Designing an antibody Fv against a bacterial PC4 domain protein

A tryptophan lies on a strand of this target site, in the company of a pair of glutamates and a helix. The target is a bacterial protein containing a transcriptional coactivator p15 (PC4) C-terminal domain. All structures and outcomes here are computed, and none comes from an assay.

Target sequence: MAEFTFNIEEHLLTLSENDKGWTKELNRVSFNGAEAKWDIRTWSPDHTKMGKGITLTNEEFKTILDAFRK

Starting Fv: VH: EVQLVESGGGLVQPGGSLRLSCAASGFTYSYFNMHWVRQAPGKGLEWVASIYSSIDLTSYADSVKGRFTISADTSKNTAYLQMNSLRAEDTAVYYCARHEYKRIGSYSIAVRFGYWGQGTLVTVSS VL: DIQMTQSPSSLSASVGDRVTITCRASQSIFSDLAWYQQKPGKAPKLLIYSASRLQSGVPSRFSGSRSGTDFTLTISSLQPEDFATYYCQQYLFLNTFGQGTKVEIK

Here is the predicted structure of the unmutated complex.
Amino acid sequence: MAEFTFNIEEHLLTLSENDKGWTKELNRVSFNGAEAKWDIRTWSPDHTKMGKGITLTNEEFKTILDAFRK
Amino acid sequence: EVQLVESGGGLVQPGGSLRLSCAASGFTYSYFNMHWVRQAPGKGLEWVASIYSSIDLTSYADSVKGRFTISADTSKNTAYLQMNSLRAEDTAVYYCARHEYKRIGSYSIAVRFGYWGQGTLVTVSS
Amino acid sequence: DIQMTQSPSSLSASVGDRVTITCRASQSIFSDLAWYQQKPGKAPKLLIYSASRLQSGVPSRFSGSRSGTDFTLTISSLQPEDFATYYCQQYLFLNTFGQGTKVEIK
Repeated sequence: MAEFTFNIEEHLLTLSENDKGWTKELNRVSFNGAEAKWDIRTWSPDHTKMGKGITLTNEEFKTILDAFRK
Repeated sequence: EVQLVESGGGLVQPGGSLRLSCAASGFTYSYFNMHWVRQAPGKGLEWVASIYSSIDLTSYADSVKGRFTISADTSKNTAYLQMNSLRAEDTAVYYCARHEYKRIGSYSIAVRFGYWGQGTLVTVSS
Repeated sequence: DIQMTQSPSSLSASVGDRVTITCRASQSIFSDLAWYQQKPGKAPKLLIYSASRLQSGVPSRFSGSRSGTDFTLTISSLQPEDFATYYCQQYLFLNTFGQGTKVEIK
């Protein structure tokens, strides 16, 4: 079986934490060695397990930033 | 092996300008982050500015906002700090710093601030 | 802005002592906190990240903990090379360092 890998390349923001220490975060994440994307996802306290999340392209993320940029 | 080397420090009069450089080696060109932290003589550490060049995101401490500008030339793996309207309280050793990647099994995580330069002294004095 | 209140500002200790340094954040920063050691004339050195994770190459006598917005750096048995100044840093939003704690020989 091909091994799934991921790299959290940039941590931008912690959005929330639950009572078991799982966090929801905005990061740049490389999945399976691919170019990193923006990723909003829950993570275990040691960041060894990922929960559900969504990725954003650079263009989608810039659209969000531009909407709120002064 | 990542190395950070600051340059551009020196003696300058109040109201003057200096441009600091931080050359990084071992960094990829796909995106770039760099941070400036300063330390006045006998004082603690103070964050100054940060850049994430892949999304043109910059941020500044209130104490330098409007006077300092952080920028990057990713083709040279170099960040800059343009310091204008310098004041005596800007006298400090200026460090550049960046995140470190930590390998943990099949993933890595970026942590702050695992890499630091040796610093460059800026003296603002008449 | 997130303020970091670090205490004490200085302390005197002997080799072998247990040393505890604290930082309090002015608001929740989750575990987005790092601890640094700095010796005179040198750049800071990362000791602890994510509040409690030990950086590679740092001796196991160093540990970090979090209780709500209170963060603690502990040196279980102080060694001669541990006389230095220690800083906490929050990195949830922007970056804020504590004022520093100088650990001196008694």

Binder residues are marked VH or VL, and unmarked residues belong to the target. Numbering is sequential along each chain, not by an antibody scheme. Each variant is built on the current lead, initially the starting Fv, and only improvements are carried forward.

Problem: Indicate whether VH Tyr31 to Pro raises, lowers or preserves predicted binding.

Solution: Preserves it. In CDR-H1, the tyrosine rests against Glu9 and Glu10, while the compact proline keeps only Glu10. The ring appears dispensable.

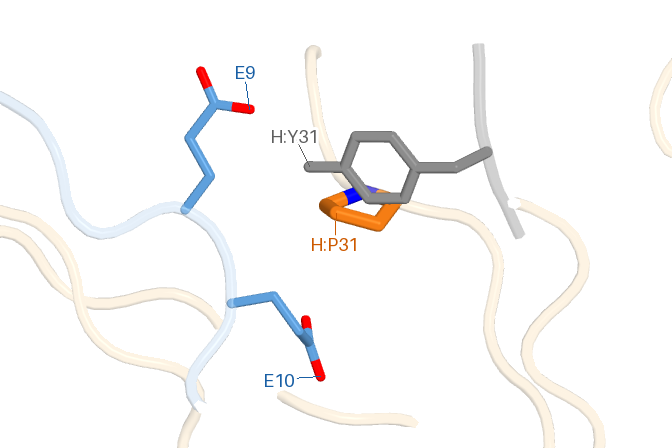
VH Tyr31 to Pro beside Glu9 and Glu10, with the old side chain overlaid in gray, the new one in orange and target residues in blue. Only one of the repeated predictions is pictured each time, with dashes for its possible hydrogen bonds; the text counts only contacts that most of the models share.

Problem: True or false: VH Tyr107 to Gln changes predicted binding very little.

Solution: False; it improves, and this variant becomes the current lead. The CDR-H3 tyrosine lies against Phe6, His47 and Thr48, whereas glutamine retains only Phe6. Elsewhere, VH Tyr31 gains a hydrogen bond to the Glu9 backbone, the VH Asp56 backbone bonds to Arg69, and VH Leu57 meets Leu12. A slimmer side chain may let the other loops settle closer.

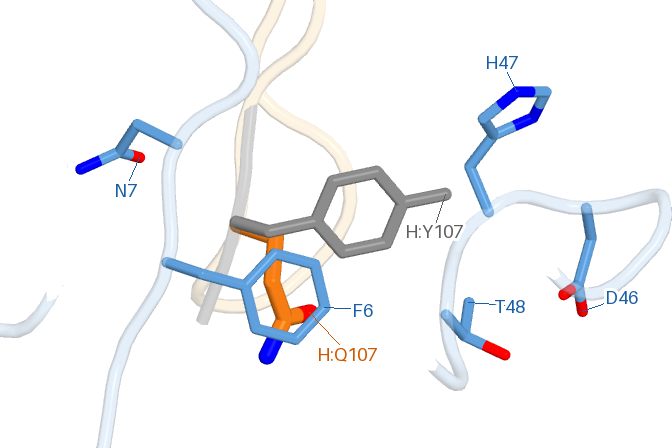
VH Tyr107 to Gln, with Phe6, His47 and Thr48.

Problem: With VH Gly105 to Pro, does the binder become less sticky toward the target?

Solution: No, it is predicted to be stickier, and it takes over as the current lead. Neither residue holds a steady contact with the target, so direct contacts do not explain the gain. Proline restricts the backbone and may stiffen CDR-H3 in a useful shape.

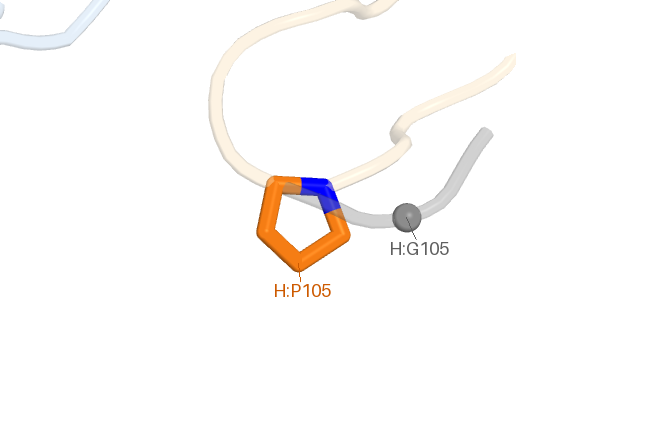
VH Gly105 to Pro, with the old binder laid onto the new pose.

Problem: Is the VH Tyr31 to Trp variant a poorer binder than the current lead?

Solution: No, it is modelled as equivalent. Both rings sit against Glu10, Arg28 and Trp38, so the larger one finds no new partner. Like the proline variant, this suggests a tolerant position.

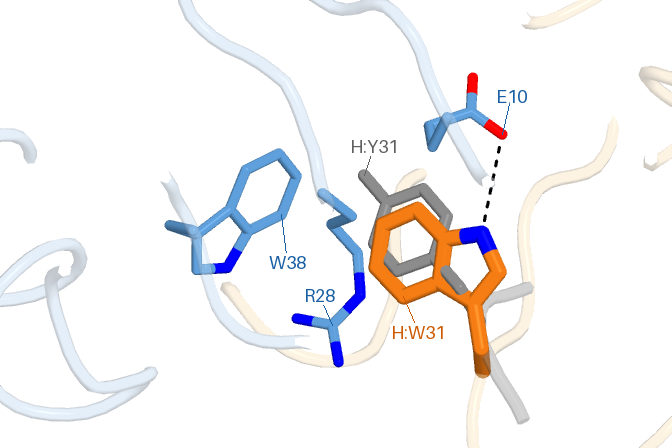
VH Tyr31 to Trp, with Glu10, Arg28 and Trp38.

Problem: Does VH Ser106 to Thr raise, lower or preserve predicted binding?

Solution: Preserves it. The CDR-H3 serine only grazes the stretch from Phe4 to Asn7. Threonine leans on Phe6 and forms a backbone hydrogen bond with it, but such a bond needs no particular side chain, and the extra methyl seems to add little.

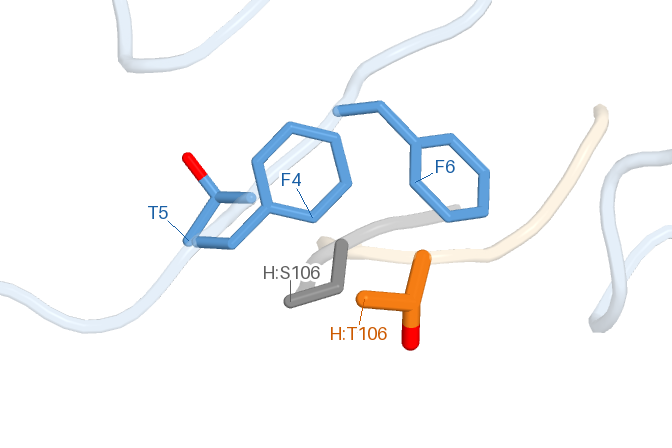
VH Ser106 to Thr, with Phe4, Thr5 and Phe6.

Problem: True or false: VH Arg112 to Tyr changes binding very little.

Solution: False; predicted binding deteriorates sharply. This CDR-H3 arginine forms a salt bridge with Glu10 and a hydrogen bond to the His11 backbone. Tyrosine makes no lasting contact, and VH His99 also loses Glu10. A neutral, rigid ring probably cannot replace a long, positive hydrogen bond donor beside this acidic strand.

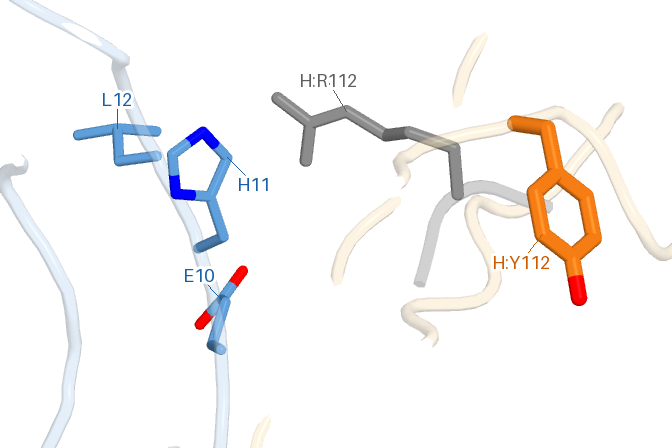
VH Arg112 to Tyr, with Glu10, His11 and Leu12.

Problem: With VH Ile104 to Val, does the binder become less sticky?

Solution: No, it is predicted to be about as sticky. Either CDR-H3 side chain merely brushes Asn7, so trimming a carbon seems unimportant. The salt bridge from VH Arg112 to Glu10 lapses, hinting that the arginine's value goes beyond that pairing.

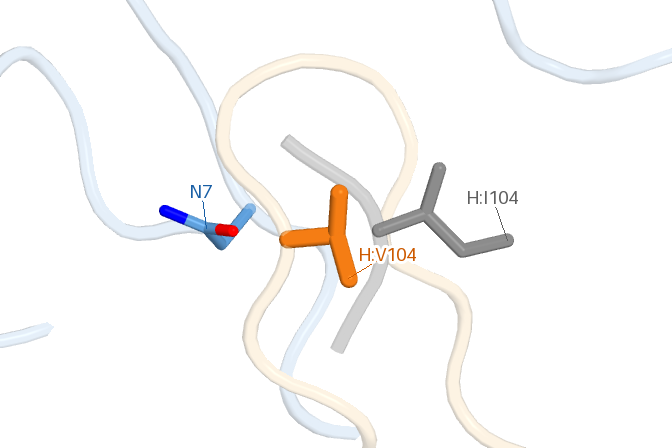
VH Ile104 to Val, with Asn7.

Problem: Is the VL Ser31 to Gly variant a poorer binder than the current lead?

Solution: No, it is computed to be equivalent. The CDR-L1 serine hardly reaches Glu17, and glycine has no steady contact, so there is apparently little to lose.

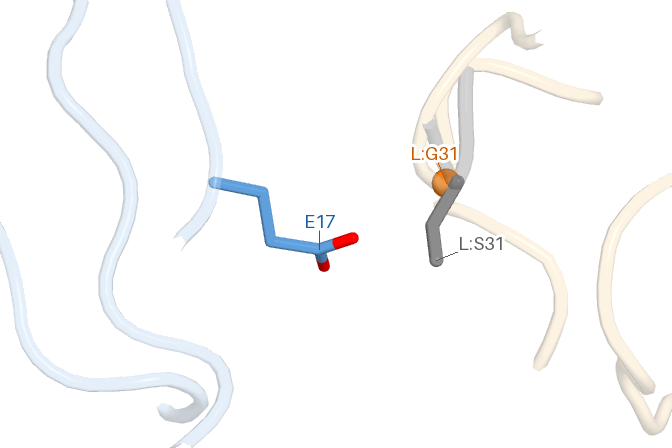
VL Ser31 to Gly, with Glu17.

Problem: Indicate whether VH Ser108 to Val raises, lowers or preserves predicted binding.

Solution: Lowers it greatly. In CDR-H3, valine keeps the backbone pairing with Ile8 and presses on Asn7 and Glu9, but loses serine's side-chain hydrogen bond to Asn7. VH Ile55 also loses Leu65 and Arg69. This polar spot seems to suit a small hydroxyl better than a branched hydrocarbon.

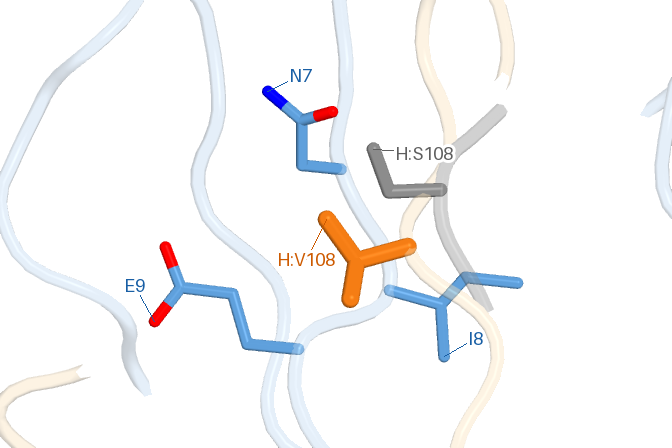
VH Ser108 to Val, with Asn7, Ile8 and Glu9.

Problem: True or false: VL Ser31 to Lys changes predicted binding very little.

Solution: True. Where serine skims Glu17, the longer lysine reaches the Pro45 backbone with a hydrogen bond, while VH Arg112 loses its salt bridge. The changes may offset each other, or each may be worth little.

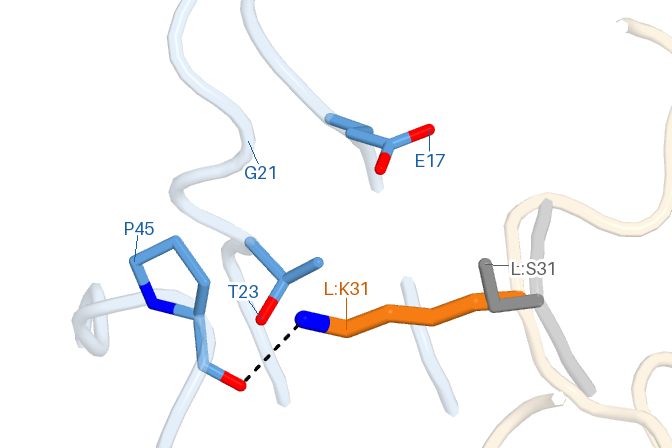
VL Ser31 to Lys, with Glu17 and Pro45.

Problem: With VL Phe30 to Ser, does the binder become less sticky?

Solution: Yes, it is predicted to be far less sticky. The CDR-L1 phenylalanine covers Thr14, Leu15, Ser16 and Glu17. The serine variant cannot be placed reliably on the target, so its contacts are unknown, though losing that broad cover is a plausible cause.

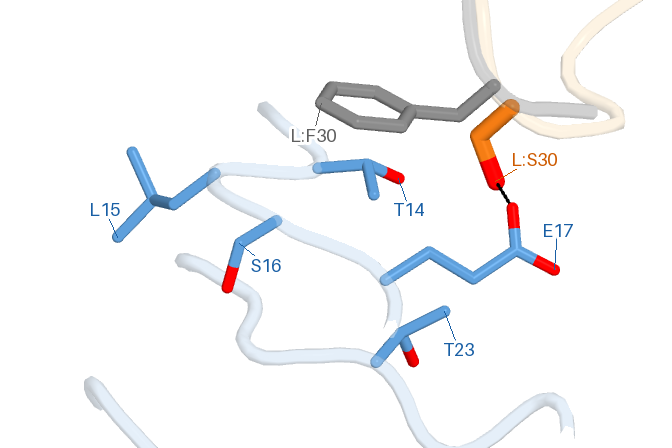
VL Phe30 to Ser, with Thr14 through Glu17.

Problem: Is the VH Asp56 to Asn variant a poorer binder than the current lead?

Solution: No, it is predicted to be equivalent. Neutral asparagine gives up this CDR-H2 position's packing and salt bridge with Lys62, but its backbone still bonds to Arg69. Water may compete for the charged pair, limiting its worth.

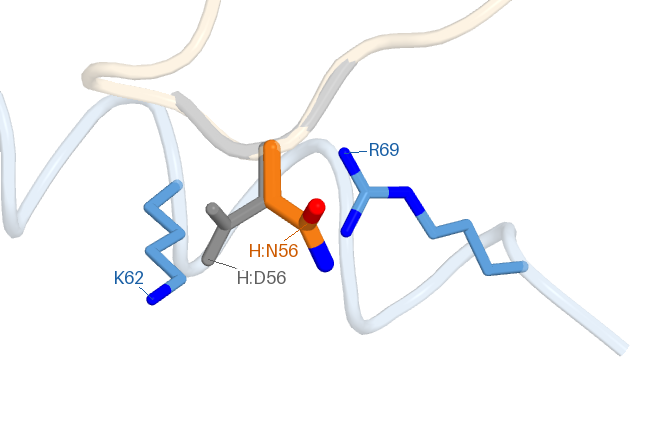
VH Asp56 to Asn, with Lys62 and Arg69.

Problem: Do VH Met34 to Ala and VH Ile109 to Arg together raise, lower or preserve predicted binding?

Solution: They raise it, and both enter the current lead. In CDR-H1, neither methionine nor alanine steadily touches the target. In CDR-H3, isoleucine scarcely meets Ile8, whereas the longer arginine lies against His47. VH Ser106 also gains Phe6, and VL Tyr91 gains His11. Since the replacements arrive together, neither can be credited alone.

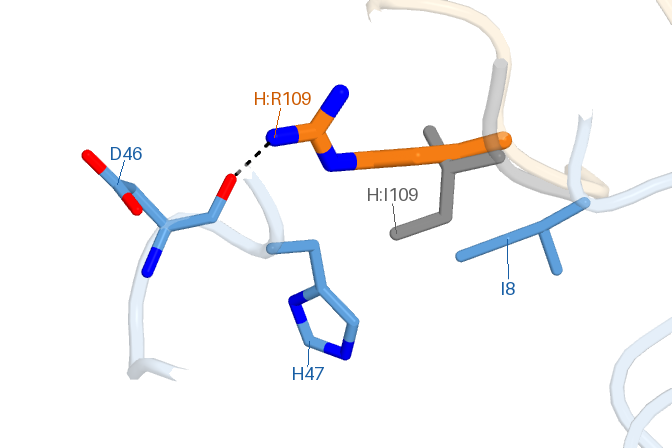
VH Ile109 to Arg, with Ile8, Asp46 and His47.

Problem: True or false: VL Leu92 to Arg changes predicted binding very little.

Solution: True. The CDR-L3 leucine rests on Thr14, while arginine only glances off Leu13. That small hydrophobic contact appears expendable.

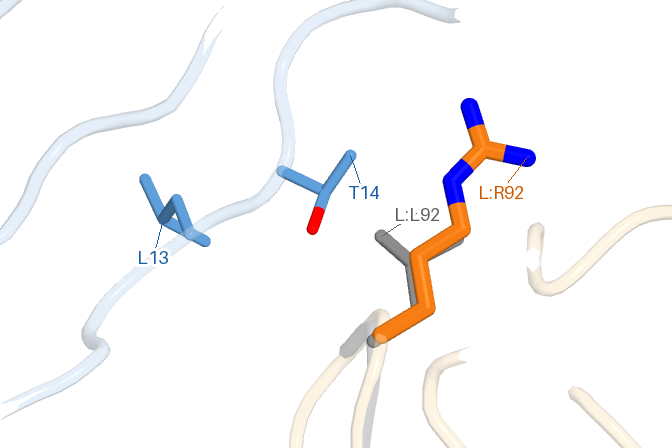
VL Leu92 to Arg, with Leu13 and Thr14.

Problem: With VH Gln107 to Gly, does the binder become less sticky?

Solution: Yes, much less sticky in the prediction. Glutamine by now only brushes Phe6, and glycine brushes Phe6 and Asn7, so local contacts explain little. Farther off, VH Tyr52 loses Leu12, and VH Ile55 loses Asn58 and Phe61. Glycine may loosen CDR-H3 and shift how the whole binder sits.

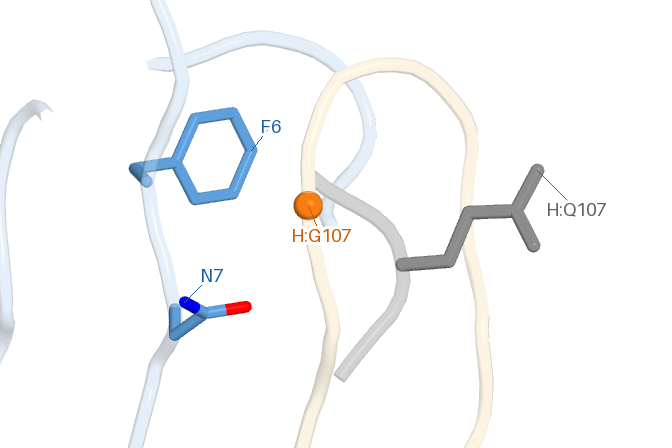
VH Gln107 to Gly, with Phe6 and Asn7.

Problem: Is the VL Phe30 to Gly variant a poorer binder than the current lead?

Solution: Yes, it is modelled as far poorer. Glycine retains none of the ring's packing from Thr14 to Glu17, and VL Arg53 stops leaning on Asp46. Together with the serine variant, this suggests that the strand needs a large surface laid over it.

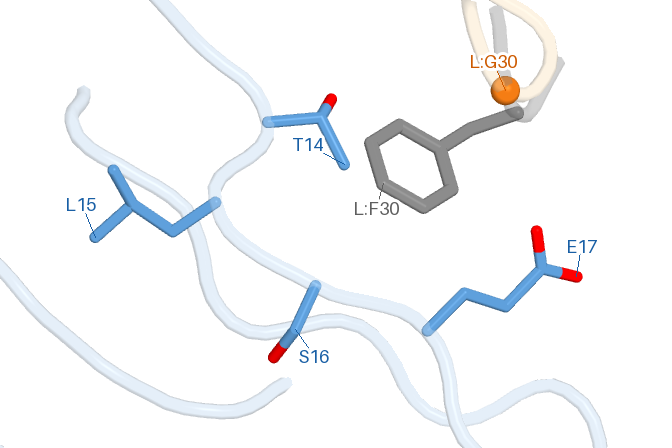
VL Phe30 to Gly, with Thr14 through Glu17.

Problem: Indicate whether VL Asp32 to Thr raises, lowers or preserves predicted binding.

Solution: Lowers it greatly. The CDR-L1 aspartate forms a hydrogen bond with Thr14, whereas threonine simply rests against it. VH contacts with Thr5, Phe6 and Asn58 also fall away. The carboxylate probably offers a well-placed acceptor that threonine cannot match.

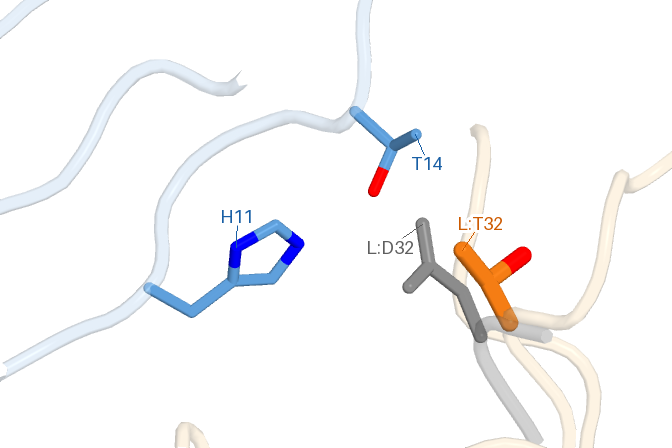
VL Asp32 to Thr, with His11 and Thr14.

Problem: True or false: VH Ile55 to Ser changes binding very little.

Solution: False; predicted binding deteriorates. The CDR-H2 isoleucine nestles between Trp38 and the helix residues Asn58, Phe61, Lys62 and Leu65. Of these, serine keeps only Trp38 and Phe61, and VH Asp56 loses its salt bridge. A new backbone hydrogen bond to Arg69 apparently cannot repay the lost hydrophobic packing.

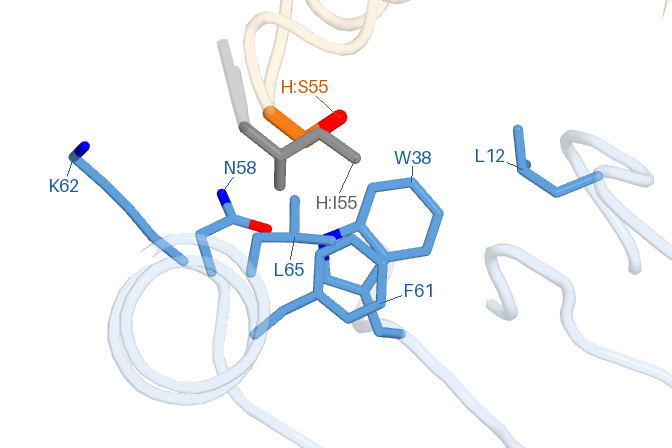
VH Ile55 to Ser, with Trp38, Asn58, Phe61, Lys62 and Leu65.

The best design overall carries VH Met34 to Ala, VH Gly105 to Pro, VH Tyr107 to Gln and VH Ile109 to Arg. It is predicted to bind far better than the starting Fv, and its interface is modelled with confidence.

Final Fv: VH: EVQLVESGGGLVQPGGSLRLSCAASGFTYSYFNAHWVRQAPGKGLEWVASIYSSIDLTSYADSVKGRFTISADTSKNTAYLQMNSLRAEDTAVYYCARHEYKRIPSQSRAVRFGYWGQGTLVTVSS VL: DIQMTQSPSSLSASVGDRVTITCRASQSIFSDLAWYQQKPGKAPKLLIYSASRLQSGVPSRFSGSRSGTDFTLTISSLQPEDFATYYCQQYLFLNTFGQGTKVEIK

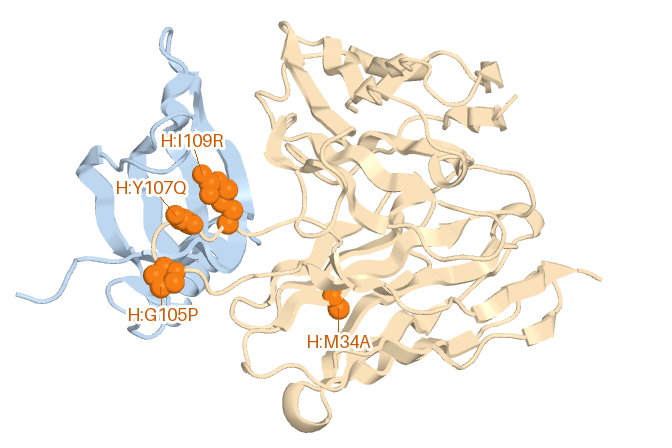
The final complex, with the target in pale blue, the binder in pale orange and side chains that differ from the start as orange spheres.

The predictions favor a binder whose CDR-H3 pairs backbone to backbone with Phe6 and Ile8, with a small hydroxyl at VH 108 for Asn7 and an arginine at VH 112 for the His11 backbone. Within that loop they prefer proline to glycine at VH 105, and glutamine to tyrosine or glycine at VH 107. Arginine at VH 109 is supported only alongside alanine at VH 34. Beyond CDR-H3, they favor a hydrophobic side chain at VH 55 between Trp38 and the helix, a broad ring at VL 30 over Thr14 to Glu17, and aspartate at VL 32 to bond with Thr14.

They argue against shrinking VL 30 or VH 55, putting glycine at VH 107, or giving up the side-chain hydrogen bonds of VH 108, VH 112 and VL 32. The replacements tried at VH 31, 56, 104 and 106 and at VL 31 and 92 leave predicted binding about the same, so those positions appear to offer the most freedom.